Substitutions in a nanobody modelled against a bacterial TPP-binding domain protein

The target is a bacterial thiamine pyrophosphate (TPP) enzyme N-terminal TPP-binding domain-containing protein.

Target sequence: MKREVAAEIVDSLKEAGVDFVATLTEANLHDLVIALGEDPAIHHVPVTREEEGIGVCAGAYLGGKKPAMVMMNAGFLLSANAIATVCIHPGIPVLMLIGHSGGVGEENAGHATVGALTEPVLQAMHIVYEKVGRFEEIRPAVRDSQTLARSSRRPTAIVLNKQALR

Starting nanobody, numbered sequentially along the chain: EVQLVESGGGVVQPGGSLRLSCAASGFSVRDSTMSWVRQAPGKGPEWVSSILVVLGLILYADSVKGRFTISRDNSKNTLYLQMNSLRPEDTALYYCAKEDFGSYGASSYSSQGTLVTVSS

All structures and effects described here are computational predictions, and none has been confirmed by experiment.

1. The substitution Ser108 to Asn alters the end of the nanobody's CDR3 loop, where the serine grazes target Ala109 and Gly110. The predicted verdict is an improved binder relative to the starting design. Asn108 only brushes target Gly110, but the contacts of the preceding loop change. Binder Phe101 gains packing against target Leu78, and binder Tyr104 forms a hydrogen bond to target Ser101 and a backbone hydrogen bond to target His111. In exchange, binder Glu99 loses its hydrogen bond to target Thr113, while binder Ser103 and Ala106 no longer rest on target Leu24 and Val114, respectively. The benefit probably comes from this reseating of CDR3. The mutant becomes the parent, the design on which further substitutions are made and judged.

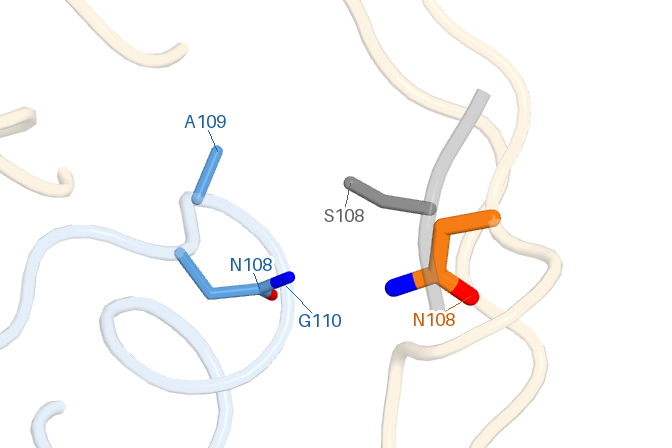
Binder Ser108 to Asn beside target Asn108, Ala109 and Gly110, with the old side chain in gray, the new one in orange and target residues in blue. Here and below, any dashes link polar atoms that lie close in one sampled model; the description keeps to bonds found in a majority of the models.

2. Binder Ser50, which lies just before CDR2 and rests against Leu117 in a target helix, is changed to Ala. Modelled in complex with the target, this mutant is seemingly a weaker binder, and the parent is kept. Ala50 makes only marginal contact with Leu117. Although alanine might be expected to suit a leucine neighbour, removing the hydroxyl may loosen the fit or cost a polar interaction within the nanobody.

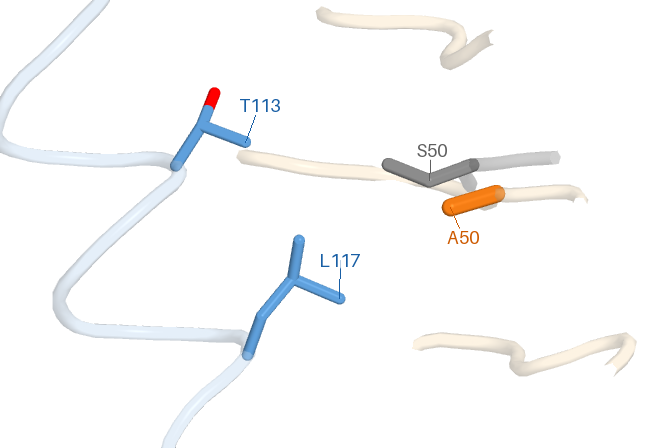
Binder Ser50 to Ala, with target Thr113 and Leu117.

3. Tyr104 to Trp and Gly105 to Tyr are made together in CDR3. In the parent, Tyr104 packs against target Ala74, Ser101, His111 and Val114 and is hydrogen bonded to Ser101 and His111, while Gly105 skims target Asn108, Gly110 and His111. Predicted affinity declines from that of the parent, and neither substitution is retained. Trp104 keeps only the packing against His111, and Tyr105 finds no stable partner. The larger indole, which lacks a hydroxyl, may fit the tyrosine site poorly, or the loop may need the flexibility of glycine.

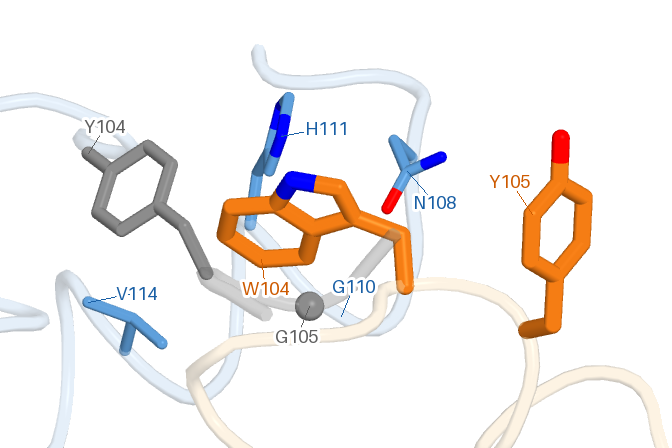
Binder Tyr104 to Trp and Gly105 to Tyr near target Asn108, Gly110, His111 and Val114, with the parent superimposed on the mutant's pose.

4. Ser50 to Asp is combined with Val54 to Phe in CDR2. The serine contacts target Leu117, and the valine lies against the helical target residues Ala80 and Asn81. The computed verdict is a severely impaired binder, so the parent stands. The mutant cannot be placed reliably on the target, which leaves its contacts unknown. A carboxylate beside a leucine could be costly to bury, and a phenyl ring could crowd the helix, but the two effects are not separated.

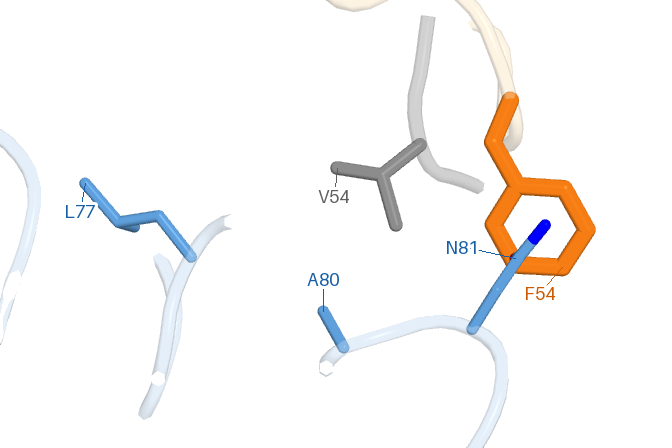
Binder Val54 to Phe near target Leu77, Ala80 and Asn81, with the mutant superimposed on the parent's pose.

5. This mutant carries Leu57 to Tyr in CDR2 and Gly102 to Gln in CDR3. Leu57 sits against target Ala124, and Gly102 just reaches target Leu78. In the modelled complex the mutant appears to bind more weakly than the parent and is set aside. Tyr57 keeps Ala124 and extends to target Met125, Gln102 packs against Leu78, and binder Trp47 gains contact with target Pro120. These added contacts do not explain the decline, although bringing polar groups against a nonpolar surface may carry a cost.

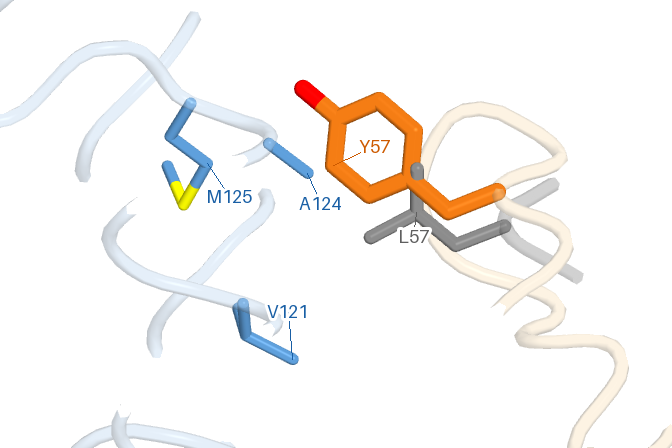
Binder Leu57 to Tyr, with target Val121, Ala124 and Met125.

6. Binder Gly102, with its faint contact to target Leu78, is now changed alone to Met. Computed affinity falls below that of the parent, which is retained. Met102 packs against Leu78, but binder Tyr104 loses its hydrogen bonds to target Ser101 and His111. A long side chain here seems to gain local packing at the expense of interactions farther along the loop.

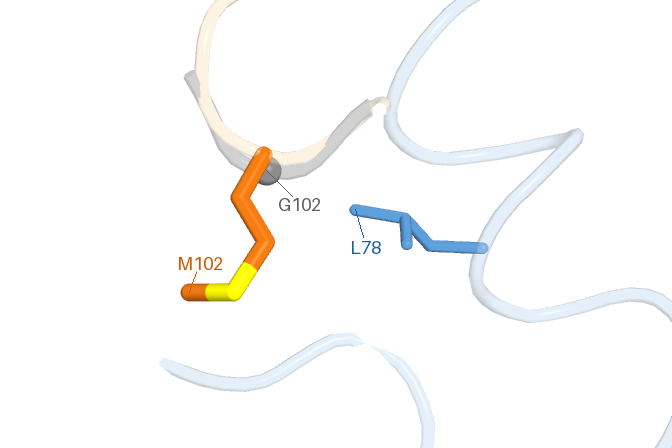
Binder Gly102 to Met, with target Leu78.

7. Glu99 to Leu, at the start of CDR3, is paired with Tyr104 to Met. Glu99 lies against target Thr113, while Tyr104 occupies its hydrogen-bonded site among target Ala74, Ser101, His111 and Val114. The prediction is of a greatly impaired binder, and both substitutions are dropped. No dependable binding geometry emerges. Methionine has neither the ring nor the hydroxyl of tyrosine, and leucine removes a charge at the base of the loop, so either could contribute.

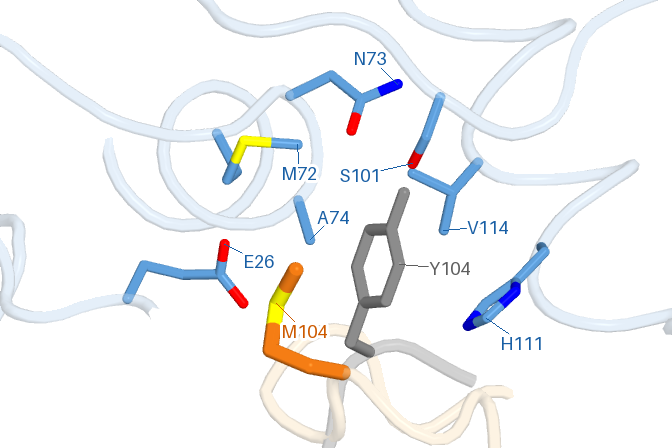
Binder Tyr104 to Met, with target residues including Ala74, Ser101, His111 and Val114.

8. Ser35 to Phe, just after CDR1, accompanies Asn108 to Thr. In the parent these binder residues make only glancing contact with target Thr113 and Gly110, respectively. Modelled with the target, the mutant is seemingly a far weaker binder and is not carried forward. Its position on the target is uncertain. Phenylalanine may be too large for the space beside Thr113, or threonine may undo the CDR3 arrangement that came with binder Asn108.

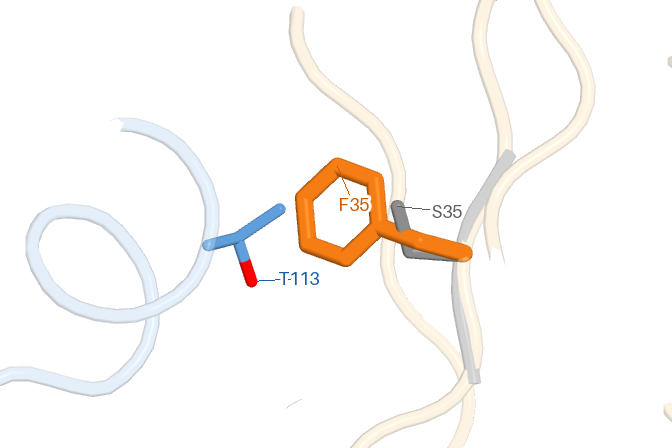
Binder Ser35 to Phe near target Thr113, with the mutant overlaid on the parent's pose.

9. Leu52 to Ile alters a CDR2 residue that lightly contacts target Leu117 and Val121. Predicted affinity shows no clear departure from the parent, so leucine stays. Ile52 grazes only Val121, and packing against target Ala80 passes from binder Val54 to binder Leu55. This loosely packed position appears to accept a different branching pattern when size and hydrophobicity are preserved.

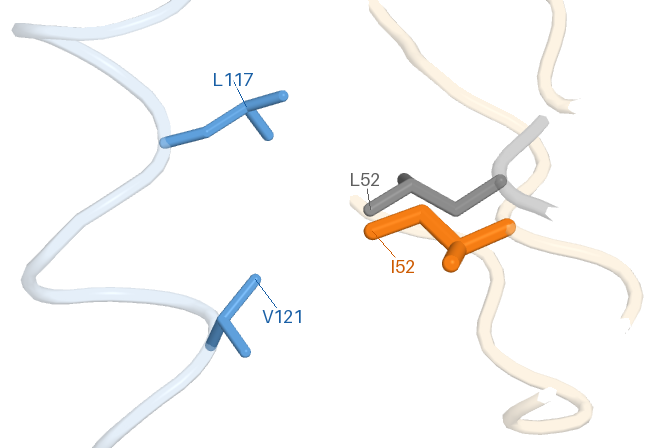
Binder Leu52 to Ile, with target Leu117 and Val121.

10. Leu52 to Val is made together with Leu59 to Ile, just beyond CDR2. Leu52 brushes target Leu117 and Val121, and Leu59 packs against Pro120 and Val121 of the same helical stretch. The verdict from modelling is a markedly impaired binder, and the parent is unchanged. Val52 still grazes Val121 and Ile59 retains Pro120 and Val121, so the contacts do not account for so large a loss. Since isoleucine is tolerated at position 52, the smaller volume of valine or the altered shape at position 59 may be responsible.

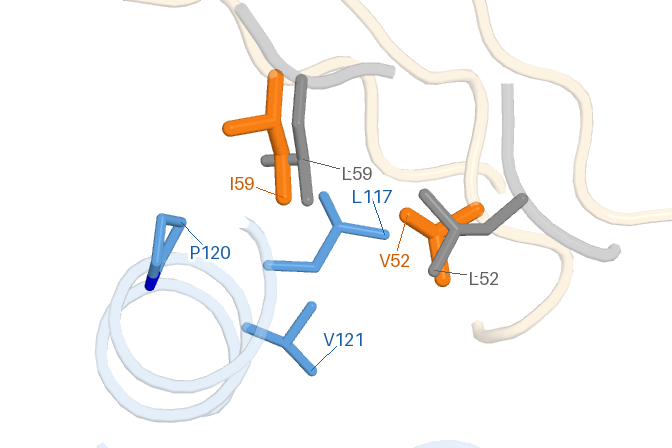
Binder Leu52 to Val and Leu59 to Ile, with target Leu117, Pro120 and Val121.

11. Binder Phe101 is changed to Met. Its ring projects from CDR3 onto a hydrophobic patch formed by the helical target residues Leu77, Leu78, Val114 and Leu117. The modelled mutant appears to be a much weaker binder, and phenylalanine is kept. This single substitution leaves the complex without a well-defined arrangement. Hydrophobicity alone therefore seems insufficient, and the patch probably needs a flat, rigid ring to bridge its two helical segments.

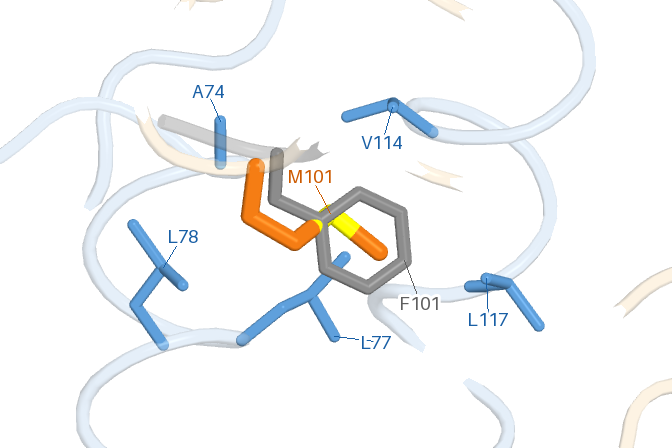
Binder Phe101 to Met, with target Ala74, Leu77, Leu78, Val114 and Leu117.

12. Ser107 to Asp changes a residue late in CDR3 that has no persistent contact with the target. Predicted affinity improves over the parent, and this mutant takes its place. Asp107 likewise has no steady partner, but binder Tyr104 exchanges its hydrogen bond to target Ser101 for one to target Asn73. The effect is presumably indirect, arising from loop conformation or from the added negative charge acting at a distance.

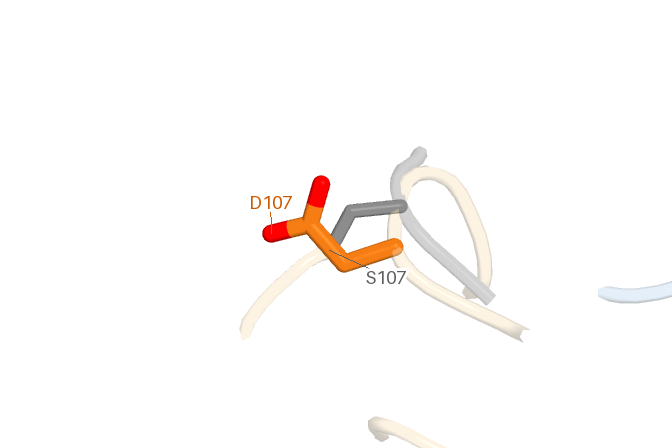
Binder Ser107 to Asp, with no target residue near enough to be drawn.

13. Binder Gly105, which skims target Gly110, is changed to Ser. The computed verdict is an impaired binder, so glycine remains. Ser105 makes no lasting target contact, and neighbouring Tyr104 loses its hydrogen bond to target Asn73 and its packing against target Val114. Glycine may permit a backbone conformation that seats the tyrosine, which would also fit the decline of the earlier mutant containing Tyr105.

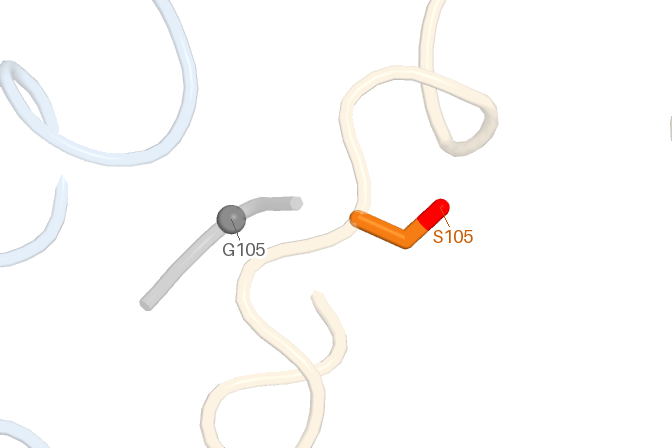
Binder Gly105 to Ser, with the parent overlaid on the mutant's pose and no target residue close enough to show.

14. Binder Tyr104 is changed alone to His. In the parent it packs against target Ala74, His111 and Val114, with a hydrogen bond to target Asn73 and a backbone hydrogen bond to His111. Modelled in the complex, the mutant seemingly binds less strongly and is not adopted. His104 holds no consistent contact with the target. The smaller, more polar imidazole probably cannot reproduce the reach and packing surface of tyrosine.

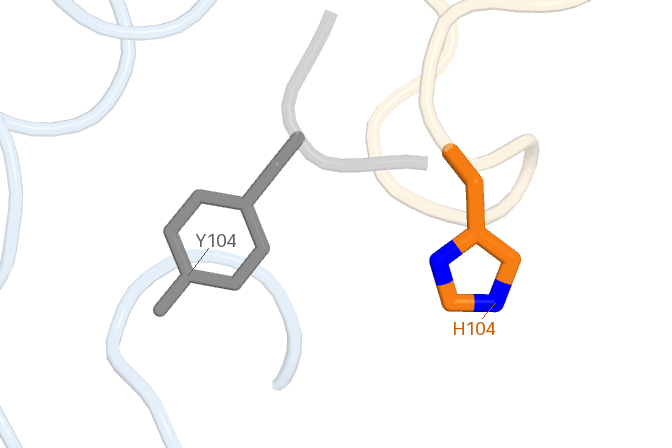
Binder Tyr104 to His, with the parent superimposed on the mutant's pose and no target residue within drawing range.

15. Val54 to Asp in CDR2 is combined with Gly102 to Thr in CDR3. In the parent, Val54 rests on target Ala80 and Gly102 lightly meets target Leu78. Computed affinity rises above that of the parent, and both substitutions are carried forward. Asp54 packs against target Asn81, Thr102 against Leu78, and binder Trp47 gains target Pro120. Binder Tyr104 now hydrogen bonds to target Glu26 in place of Asn73 and gives up its packing against target His111 and Val114. Aspartate may suit the polar Asn81, and threonine may be compact enough to meet Leu78 without the cost of a long side chain, but neither can be credited alone.

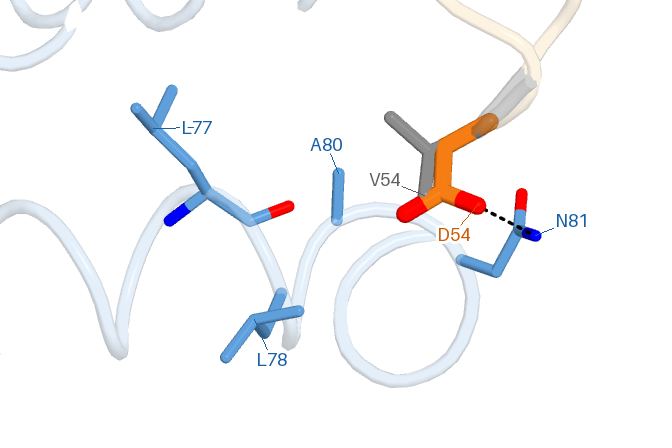
Binder Val54 to Asp, with target Leu77, Leu78, Ala80 and Asn81.

16. Leu52 to Phe is paired with Phe101 to Tyr. Both binder residues pack against target Leu117 in the parent, and Phe101 also covers target Leu77, Leu78 and Val114. Predicted affinity declines steeply from the parent, which is retained. The mutant has no trustworthy placement on the target. Both substitutions add bulk around Leu117, and tyrosine would bring a hydroxyl into a nonpolar patch, so crowding and an unsatisfied polar group are both plausible causes.

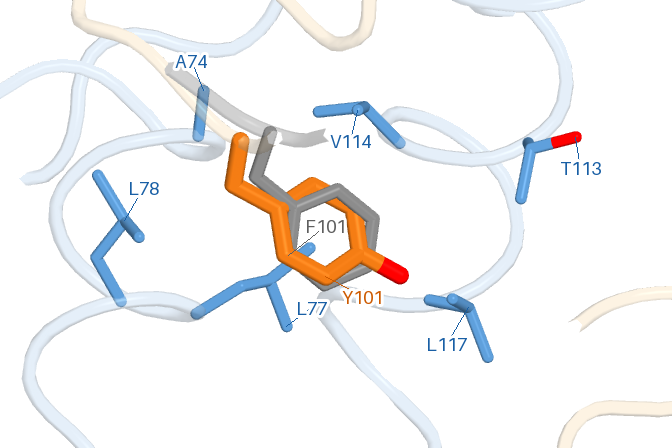
Binder Phe101 to Tyr, with target residues including Leu77, Leu78, Val114 and Leu117.

The best design in the series is mutant 15, which carries Val54 to Asp, Gly102 to Thr, Ser107 to Asp and Ser108 to Asn. It is predicted to bind far better than the starting nanobody, and its interface is modelled with confidence.

Final sequence: EVQLVESGGGVVQPGGSLRLSCAASGFSVRDSTMSWVRQAPGKGPEWVSSILVDLGLILYADSVKGRFTISRDNSKNTLYLQMNSLRPEDTALYYCAKEDFTSYGADNYSSQGTLVTVSS

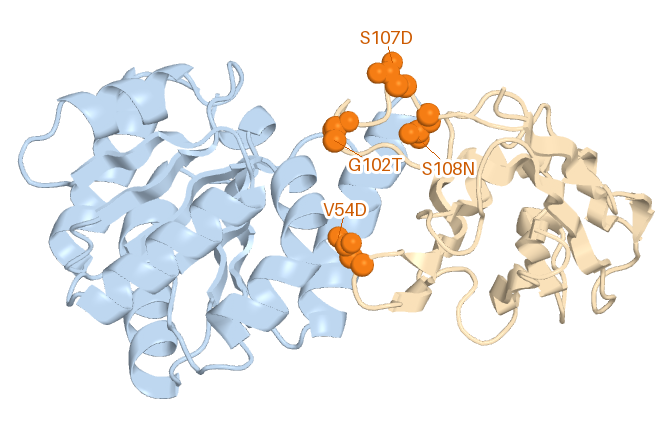
The whole final complex, with the target in pale blue, the binder in pale orange and the side chains that differ from the start as orange spheres.

The predictions favor a binder that covers the target's nonpolar helical surface with closely fitted hydrophobic side chains. Binder Phe101 spans target Leu77, Leu78, Val114 and Leu117, while binder Trp47, Leu52, Leu57 and Leu59 follow the target from Thr113 to Ala124. Binder Leu55 lies against target Ala80, Asn81, Ala84 and Met125, binder Glu99 against target Thr113, and binder Pro45 against target Glu107 and Ala109. At binder position 104, tyrosine is preferred to each alternative tried. Its partners vary among the models, but in the final design it packs against target Met72 and Ala74, with a hydrogen bond to target Glu26 and a backbone hydrogen bond to target His111.

Around these anchors, the predictions favor Ser50, leucine or isoleucine at position 52, and Asp54 together with Thr102. They also favor Gly105, Asp107 and Asn108 in the binder, which make little or no target contact and may instead shape CDR3. They disfavor replacing Phe101, Tyr104 or Gly105, trimming Ser50 and placing a long side chain at position 102, even when it adds packing. Phenylalanine at position 35, 52 or 54, aspartate at 50, leucine at 99 and the combination of Val52 with Ile59 also appear best avoided, although the evidence for these comes only from double mutants.